Engineer: The target is an HPF/RaiA family ribosome-associated protein from Uliginosibacterium sp., with this sequence: MRTIIHSKDLEVDDVLREHIERRTLMSFSRLGERISRIEIFLSDLNGPRGGVDKHCKIEVHLTNLPLAVLDDLDSDVIRLVDRALARTTRLVSKRLERAQQVHRHRFSAEARFA

The starting nanobody is: QVQLQESGGGLVQAGGSLRLSCTASGRTSSISLMGWFRQAPGKEREFVATVDVDEDFTDYADSVKGRFTISRDNAKNTVYLQMNSLKPEDTAVYYCAAVARISYLPFNYKVYWGQGTQVTVSS

The two are predicted to dock like this:
Amino acid sequence: MRTIIHSKDLEVDDVLREHIERRTLMSFSRLGERISRIEIFLSDLNGPRGGVDKHCKIEVHLTNLPLAVLDDLDSDVIRLVDRALARTTRLVSKRLERAQQVHRHRFSAEARFA
Amino acid sequence: QVQLQESGGGLVQAGGSLRLSCTASGRTSSISLMGWFRQAPGKEREFVATVDVDEDFTDYADSVKGRFTISRDNAKNTVYLQMNSLKPEDTAVYYCAAVARISYLPFNYKVYWGQGTQVTVSS
């Protein structure tokens, strides 16, 4: 499972990079067979009040399934990443569970005539 | 181009309840996330709750879990924040936020904010 971190207008130092990579591995290790890569996009969006608004998009590339995409917003980059990864893990789990249910239905029907 | 209209703020005693609402208009089909943030005097704006538009996933700040509930009405492009068991620490201006994709290019998202609604919790 490969993790790629992209950033715009937000610095990703070694501490943050290590945190992201560790959390990504922890979040997706049990699902890793079906995941080809994870791309994380971090940026700083200026709010109308001059505050620092940080955005995270996570793209999970799945084997033989559509791309899973989810985004999040926070002022704290650590909370942003942790929440985005947790929510994306739930999204990917739901997609894989849904795909397994479809596969079971087709497989069960085919097996009955053998 | 998304506009957000907030309502439901006010003054309430500790232990009480309020319900905030936020209605999105304009190019609402591009919205991926809606949520609530708050800012107390002298503090930075902080996350309160979010709801994912397509998958109905919700999440909450630890300080409000179990007391606040975010929900949405897709027919009206409206999100609600039900705030129960309010504490003086919840006193803040509450902002509705919506994140929208403005093009297919990477990093091409925009955040839209409401004007804020004051919530004051007296002891």

How does it sit?

Analyst: It spans a sheet and a helix of the target. Numbering each chain sequentially, CDR3 lies on the strands around target Phe41, His55 and Leu73, CDR1 meets target Asp71 and Asp72, and CDR2 faces helical Arg83, Arg87, Arg90, Leu91 and Lys94. All structures and binding changes here are computed, not measured.

Engineer: What does valine 99 to leucine do in CDR3?

Analyst: Predicted affinity is essentially unchanged, so the starting design remains the current lead. Valine touches target Leu73, and leucine also reaches His55 and Asp71, but binder Asp52 loses its salt bridge to target Arg87.

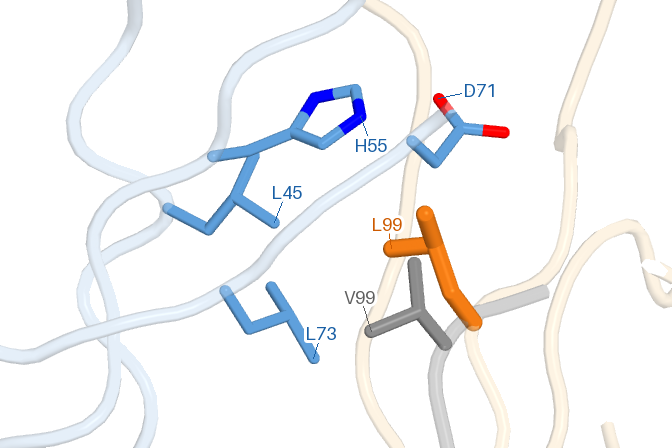
Valine 99 to leucine, with the old side chain gray, the new one orange, and target Leu45, His55, Asp71 and Leu73 blue. Only one of the repeated predictions is pictured each time, with dashes for its possible hydrogen bonds; the text follows the consensus of the predictions, so the two can differ.

Engineer: And glutamate 55 to aspartate, in CDR2?

Analyst: That variant ranks far lower and is dropped. Glutamate lies against target Leu91 and pairs with Lys94, whereas with aspartate the binder has no reliable placement. The charge is the same, so the shorter reach is the likely problem.

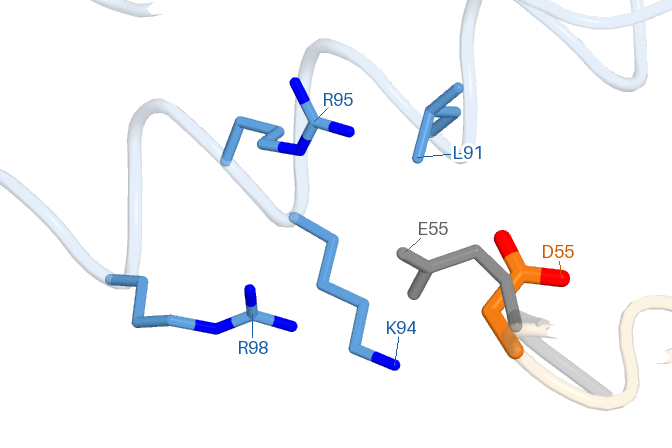
Glutamate 55 to aspartate, overlaid on the earlier pose, with target Leu91, Lys94, Arg95 and Arg98.

Engineer: How about serine 32 to threonine in CDR1?

Analyst: The predicted effect is positive, and this becomes the current lead. Either residue hydrogen-bonds to target Asp71. Binder Pro106 gains a backbone hydrogen bond to target Lys57, while the Asp52 bridge to target Arg87 goes. Threonine's extra methyl may steady the loop.

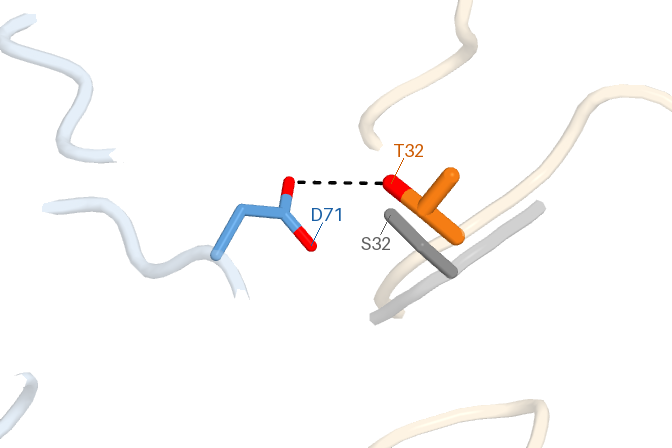
Serine 32 to threonine beside target Asp71.

Engineer: With Thr32 in place, what about glutamate 55 to aspartate?

Analyst: Predicted affinity decreases sharply, so glutamate stays. Here it touches target Leu91 and pairs with Arg95, while aspartate again leaves the docking uncertain. The longer side chain seems necessary to reach the helix's positive charges.

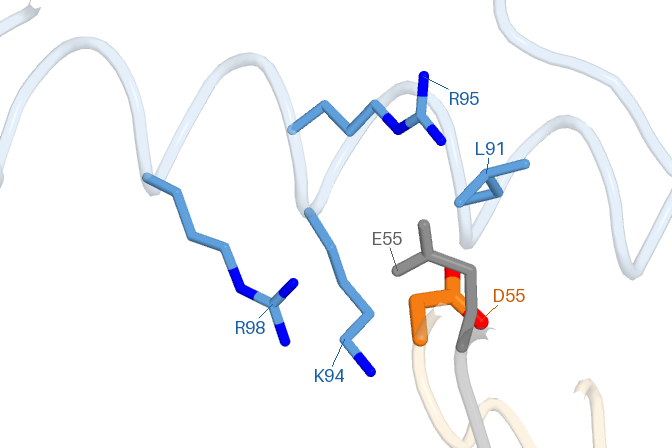
Glutamate 55 to aspartate near target Leu91, Lys94, Arg95 and Arg98.

Engineer: Suppose we combine phenylalanine 57 to leucine in CDR2 with lysine 110 to tyrosine in CDR3?

Analyst: The pair ranks higher, and both carry forward. Leucine keeps phenylalanine's contacts with target Arg90 and Leu91, trades Lys94 for Leu70, and adds a backbone hydrogen bond to Arg87. Binder Thr50 now touches target Arg87, and Glu55 gains a backbone hydrogen bond to target Lys94. Lys110 only grazes target Leu45, and tyrosine has no consistent partner. The contacts point toward position 57, but neither substitution is isolated.

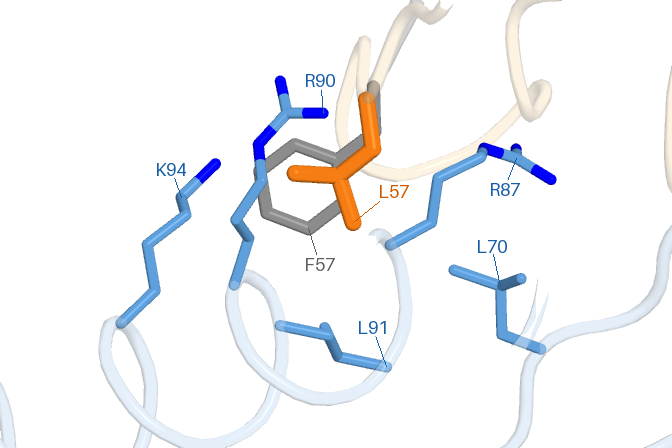
Phenylalanine 57 to leucine among target Leu70, Arg87, Arg90, Leu91 and Lys94.

Engineer: What about threonine 32 to glutamine with threonine 58 to isoleucine?

Analyst: The predicted effect is strongly negative, and neither is kept. In the current lead, Thr32 hydrogen-bonds to target Asp71, and Thr58 in CDR2 makes a backbone hydrogen bond to target Arg90. The variant has no dependable binding geometry, and either substitution could be responsible.

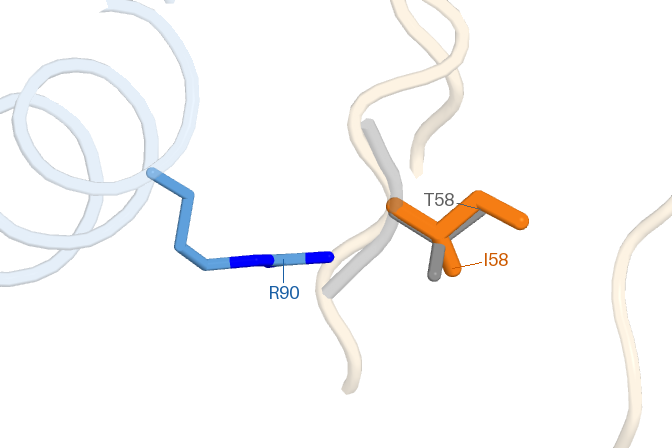
Threonine 58 to isoleucine, overlaid on the earlier pose, beside target Arg90.

Engineer: In CDR3, how do phenylalanine 107 to tyrosine and tyrosine 109 to aspartate fare together?

Analyst: They rank much lower and are discarded. Phe107 covers target His6, Ser7, Lys8, Phe41 and Ser43, while Tyr109 rests on Leu45, His55 and Lys57. With both replaced, the complex cannot be modelled with confidence. Burying a hydroxyl or exchanging a ring for a charge could each disrupt this packing.

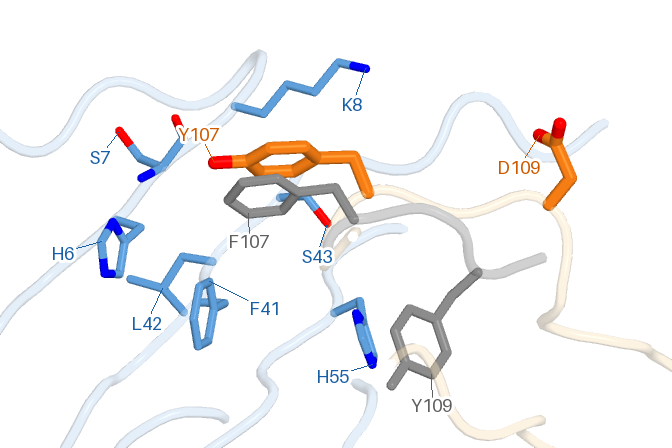
Phenylalanine 107 to tyrosine and tyrosine 109 to aspartate, with target His6, Ser7, Lys8, Phe41, Leu42, Ser43 and His55.

Engineer: And aspartate 52 to glutamate in CDR2?

Analyst: The predicted effect is neutral, so aspartate stays. It only brushes target Arg87, while the longer glutamate forms a salt bridge there. Binder Glu55 loses its backbone hydrogen bond to target Lys94, which may offset that.

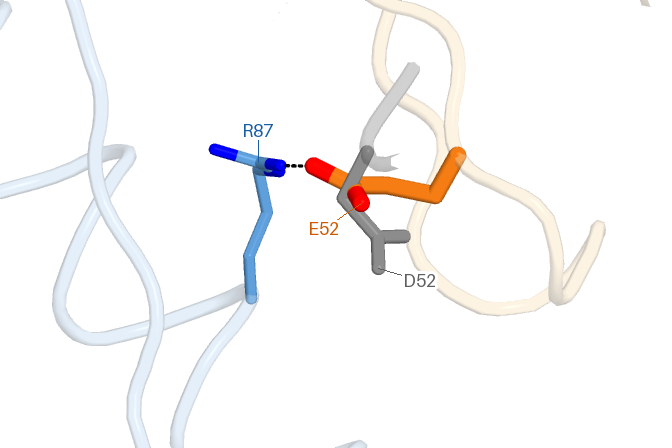
Aspartate 52 to glutamate beside target Arg87.

Engineer: What follows from alanine 97 to isoleucine plus phenylalanine 107 to asparagine, both in CDR3?

Analyst: A large decrease in predicted affinity, so the current lead stands. Ala97 scarcely reaches target Leu73, whereas Phe107 covers the patch around target Phe41. No credible pose emerges for the variant. Replacing that ring with a small amide is the likelier cause, though the pairing leaves it unproven.

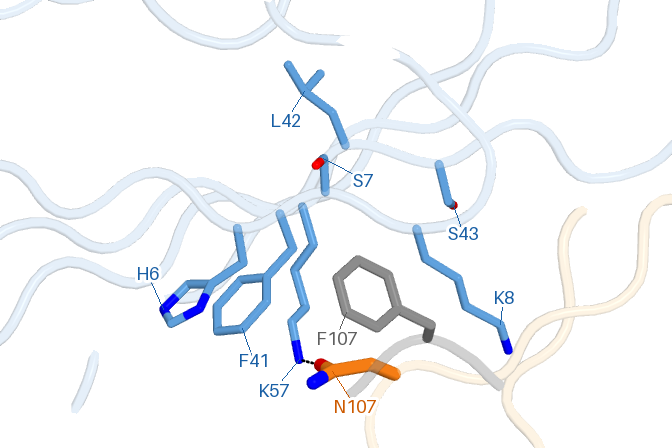
Phenylalanine 107 to asparagine, with target His6, Ser7, Lys8, Phe41, Leu42, Ser43 and Lys57.

Engineer: What about alanine 97 to phenylalanine alone?

Analyst: It ranks about level and is not adopted. The ring reaches target Leu73 as alanine hardly does, but framework Phe37 loses that same contact, and binder Leu57 loses its backbone bond to target Arg87. One ring apparently just replaces another.

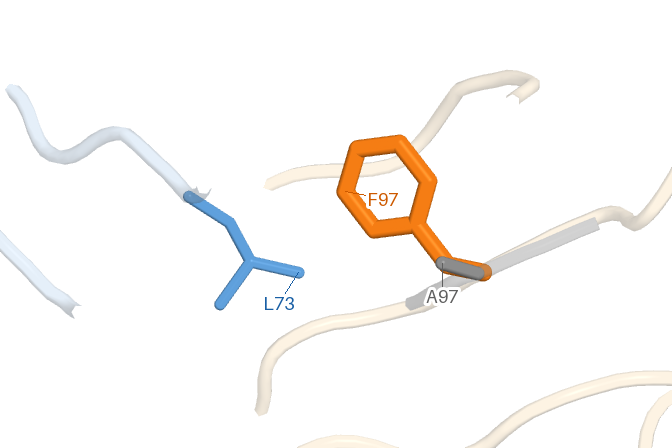
Alanine 97 to phenylalanine beside target Leu73.

Engineer: And taking threonine 32 to serine?

Analyst: Predicted affinity decreases steeply, so threonine stays. The hydrogen bond to target Asp71 survives, and binder Val99 and Arg101 gain contacts there, including a salt bridge from Arg101. Binder Leu57 loses its backbone bond to target Arg87. These contacts don't explain so large a drop, but both directions of the swap favor threonine.

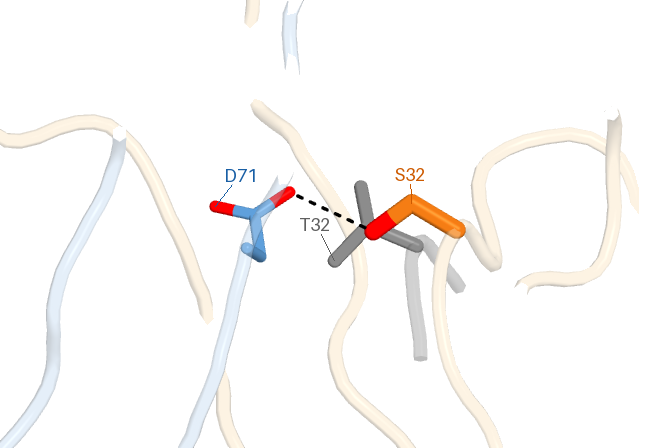
Threonine 32 to serine beside target Asp71.

Engineer: How does valine 99 to leucine behave in the current lead?

Analyst: Its rank hardly moves, and valine is retained. Leucine gives up target Leu73 for His55 and Asp71. Binder Tyr109 gains contact with that aspartate as Leu33 loses it, so the packing seems merely redistributed.

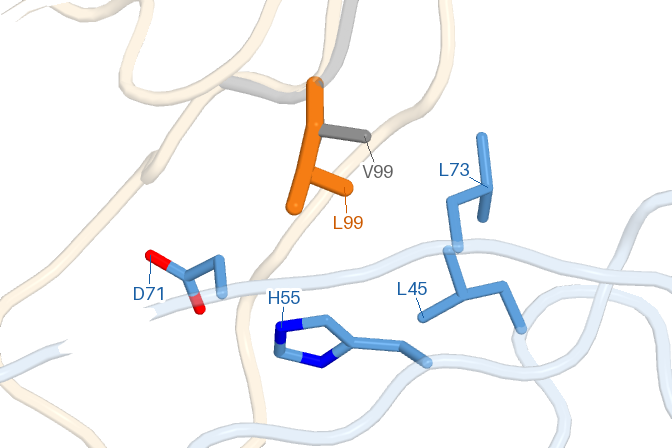
Valine 99 to leucine among target Leu45, His55, Asp71 and Leu73.

Engineer: What about aspartate 52 to glutamine?

Analyst: Predicted affinity holds steady, and the current lead is unchanged. Where aspartate skims target Arg87, glutamine hydrogen-bonds to it and to Asp71, backbone included, and touches Leu70. Binder Leu57 gains packing on target Arg87 but loses its backbone bond there and its Leu91 contact. Position 52 doesn't appear to need a charge.

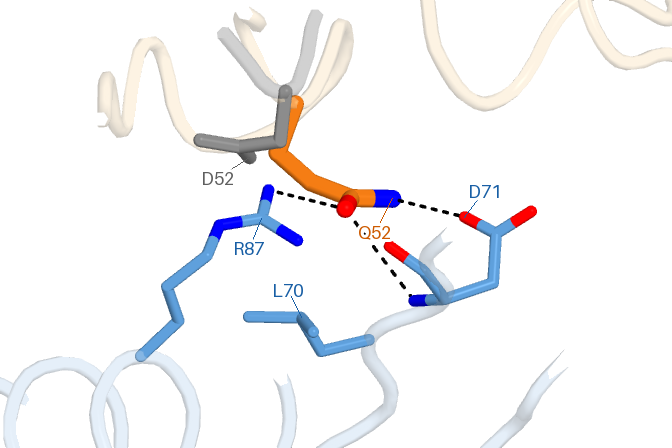
Aspartate 52 to glutamine with target Leu70, Asp71 and Arg87.

Engineer: And threonine 32 to serine together with leucine 57 to phenylalanine?

Analyst: The variant ranks far lower and is set aside. Serine still bonds to target Asp71. Phenylalanine lies against target Arg87 and Arg90 but lacks leucine's Leu70 and Leu91 contacts and its backbone bond. Serine alone already causes a large predicted drop, so phenylalanine's share is unclear.

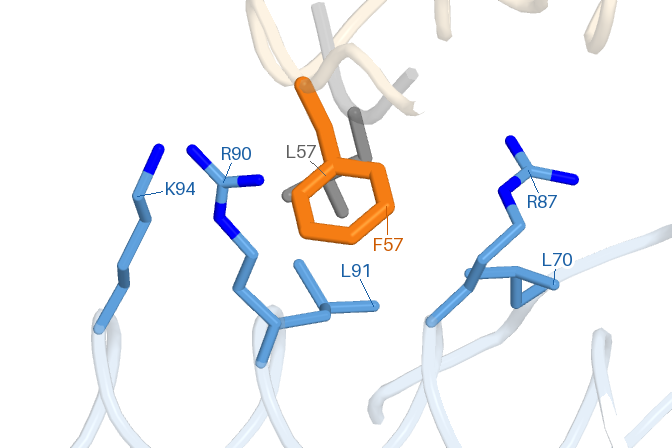
Leucine 57 to phenylalanine among target Leu70, Arg87, Arg90, Leu91 and Lys94.

Engineer: What does tyrosine 109 to serine do?

Analyst: Its predicted effect is heavily negative, so tyrosine remains. Serine keeps target His55 and adds a hydrogen bond to Asp71, but loses Leu45 and Lys57. Binder Thr50 and Leu57 also lose contacts with target Arg87. New polar bonds, including a salt bridge from binder Arg101 to target Asp71, apparently cannot replace the ring's broad packing.

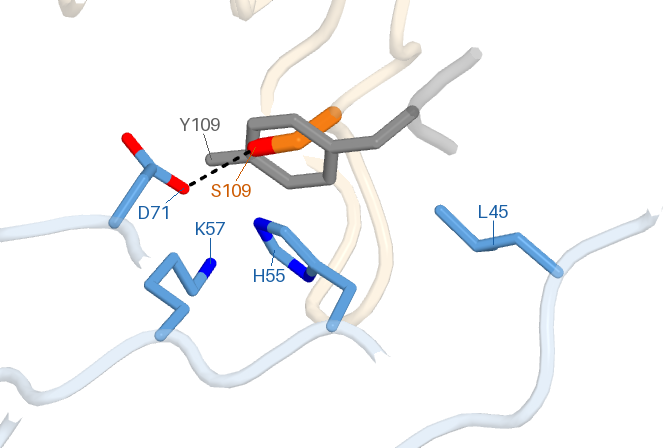
Tyrosine 109 to serine with target Leu45, His55, Lys57 and Asp71.

Engineer: How about leucine 57 to isoleucine?

Analyst: Predicted affinity increases, making this the current lead. Isoleucine keeps target Leu70, Arg90, Leu91 and the backbone bond to Arg87, and now packs against Arg87 too. Binder Asp52 also reaches target Leu70. Branching nearer the backbone probably fits better among these leucines and the arginines' nonpolar stems.

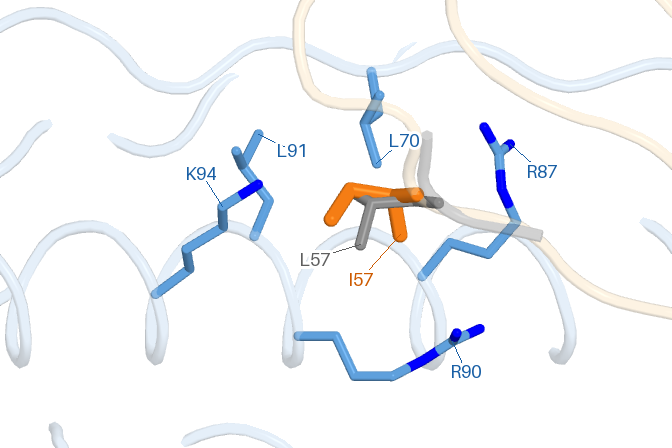
Leucine 57 to isoleucine among target Leu70, Arg87, Arg90, Leu91 and Lys94.

Engineer: And valine 99 to tyrosine?

Analyst: That ranks much lower, and valine stays. The binder docks differently, with tyrosine on target Leu25 and Ser29 instead of valine's partner, Leu73. Since leucine is tolerated, the larger, hydroxyl-bearing ring probably doesn't fit the original site.

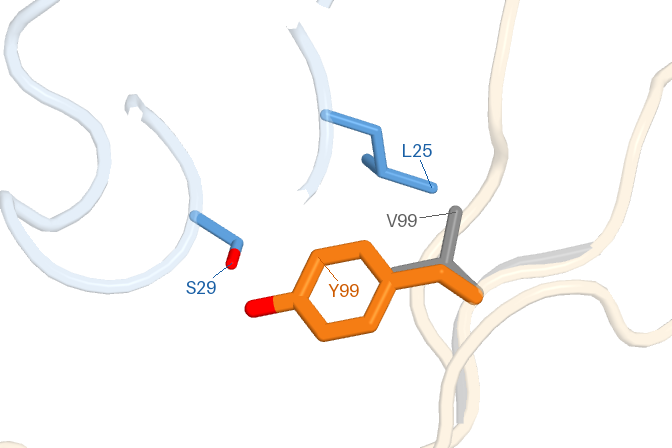
Valine 99 to tyrosine, with the old binder overlaid on the new pose, near target Leu25 and Ser29.

Engineer: Which design comes out best overall?

Analyst: The one carrying serine 32 to threonine, phenylalanine 57 to isoleucine and lysine 110 to tyrosine. It ranks far higher than the start, with a confidently predicted interface. Its sequence is: QVQLQESGGGLVQAGGSLRLSCTASGRTSSITLMGWFRQAPGKEREFVATVDVDEDITDYADSVKGRFTISRDNAKNTVYLQMNSLKPEDTAVYYCAAVARISYLPFNYYVYWGQGTQVTVSS

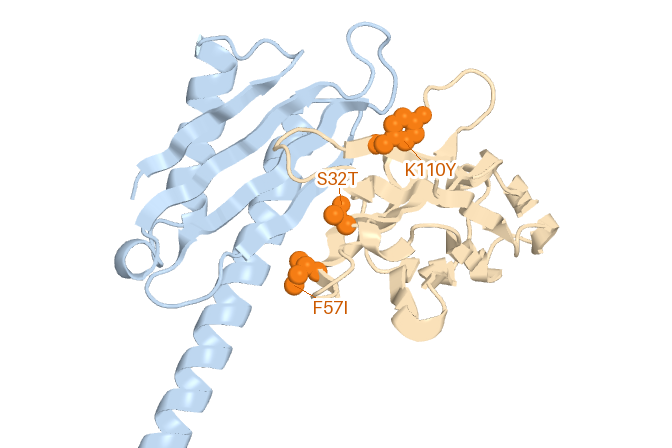
The final complex, with the target pale blue, the binder pale orange and side chains that differ from the start as orange spheres.

Engineer: So what does this target want from a binder?

Analyst: On the helix, the predictions favor a long acidic residue at binder position 55, where glutamate reaches target Lys94, Arg95 and Arg98, and isoleucine at 57, nestled among target Leu70, Arg87, Arg90 and Leu91. On the sheet, they favor threonine at 32 bonding to target Asp71, a modest aliphatic residue at 99, and tyrosine at 109 over target His55 and Lys57. Binder Phe107, over target Phe41, looks worth keeping, though it is only ever replaced alongside another residue.

Binder positions 52 and 97 tolerate some change without predicted benefit, and the contribution of Tyr110 is unresolved. The predictions argue against shortening Glu55, serine at 32 or 109, and tyrosine at 99, and they give little reward for new contacts that come at the expense of existing ones.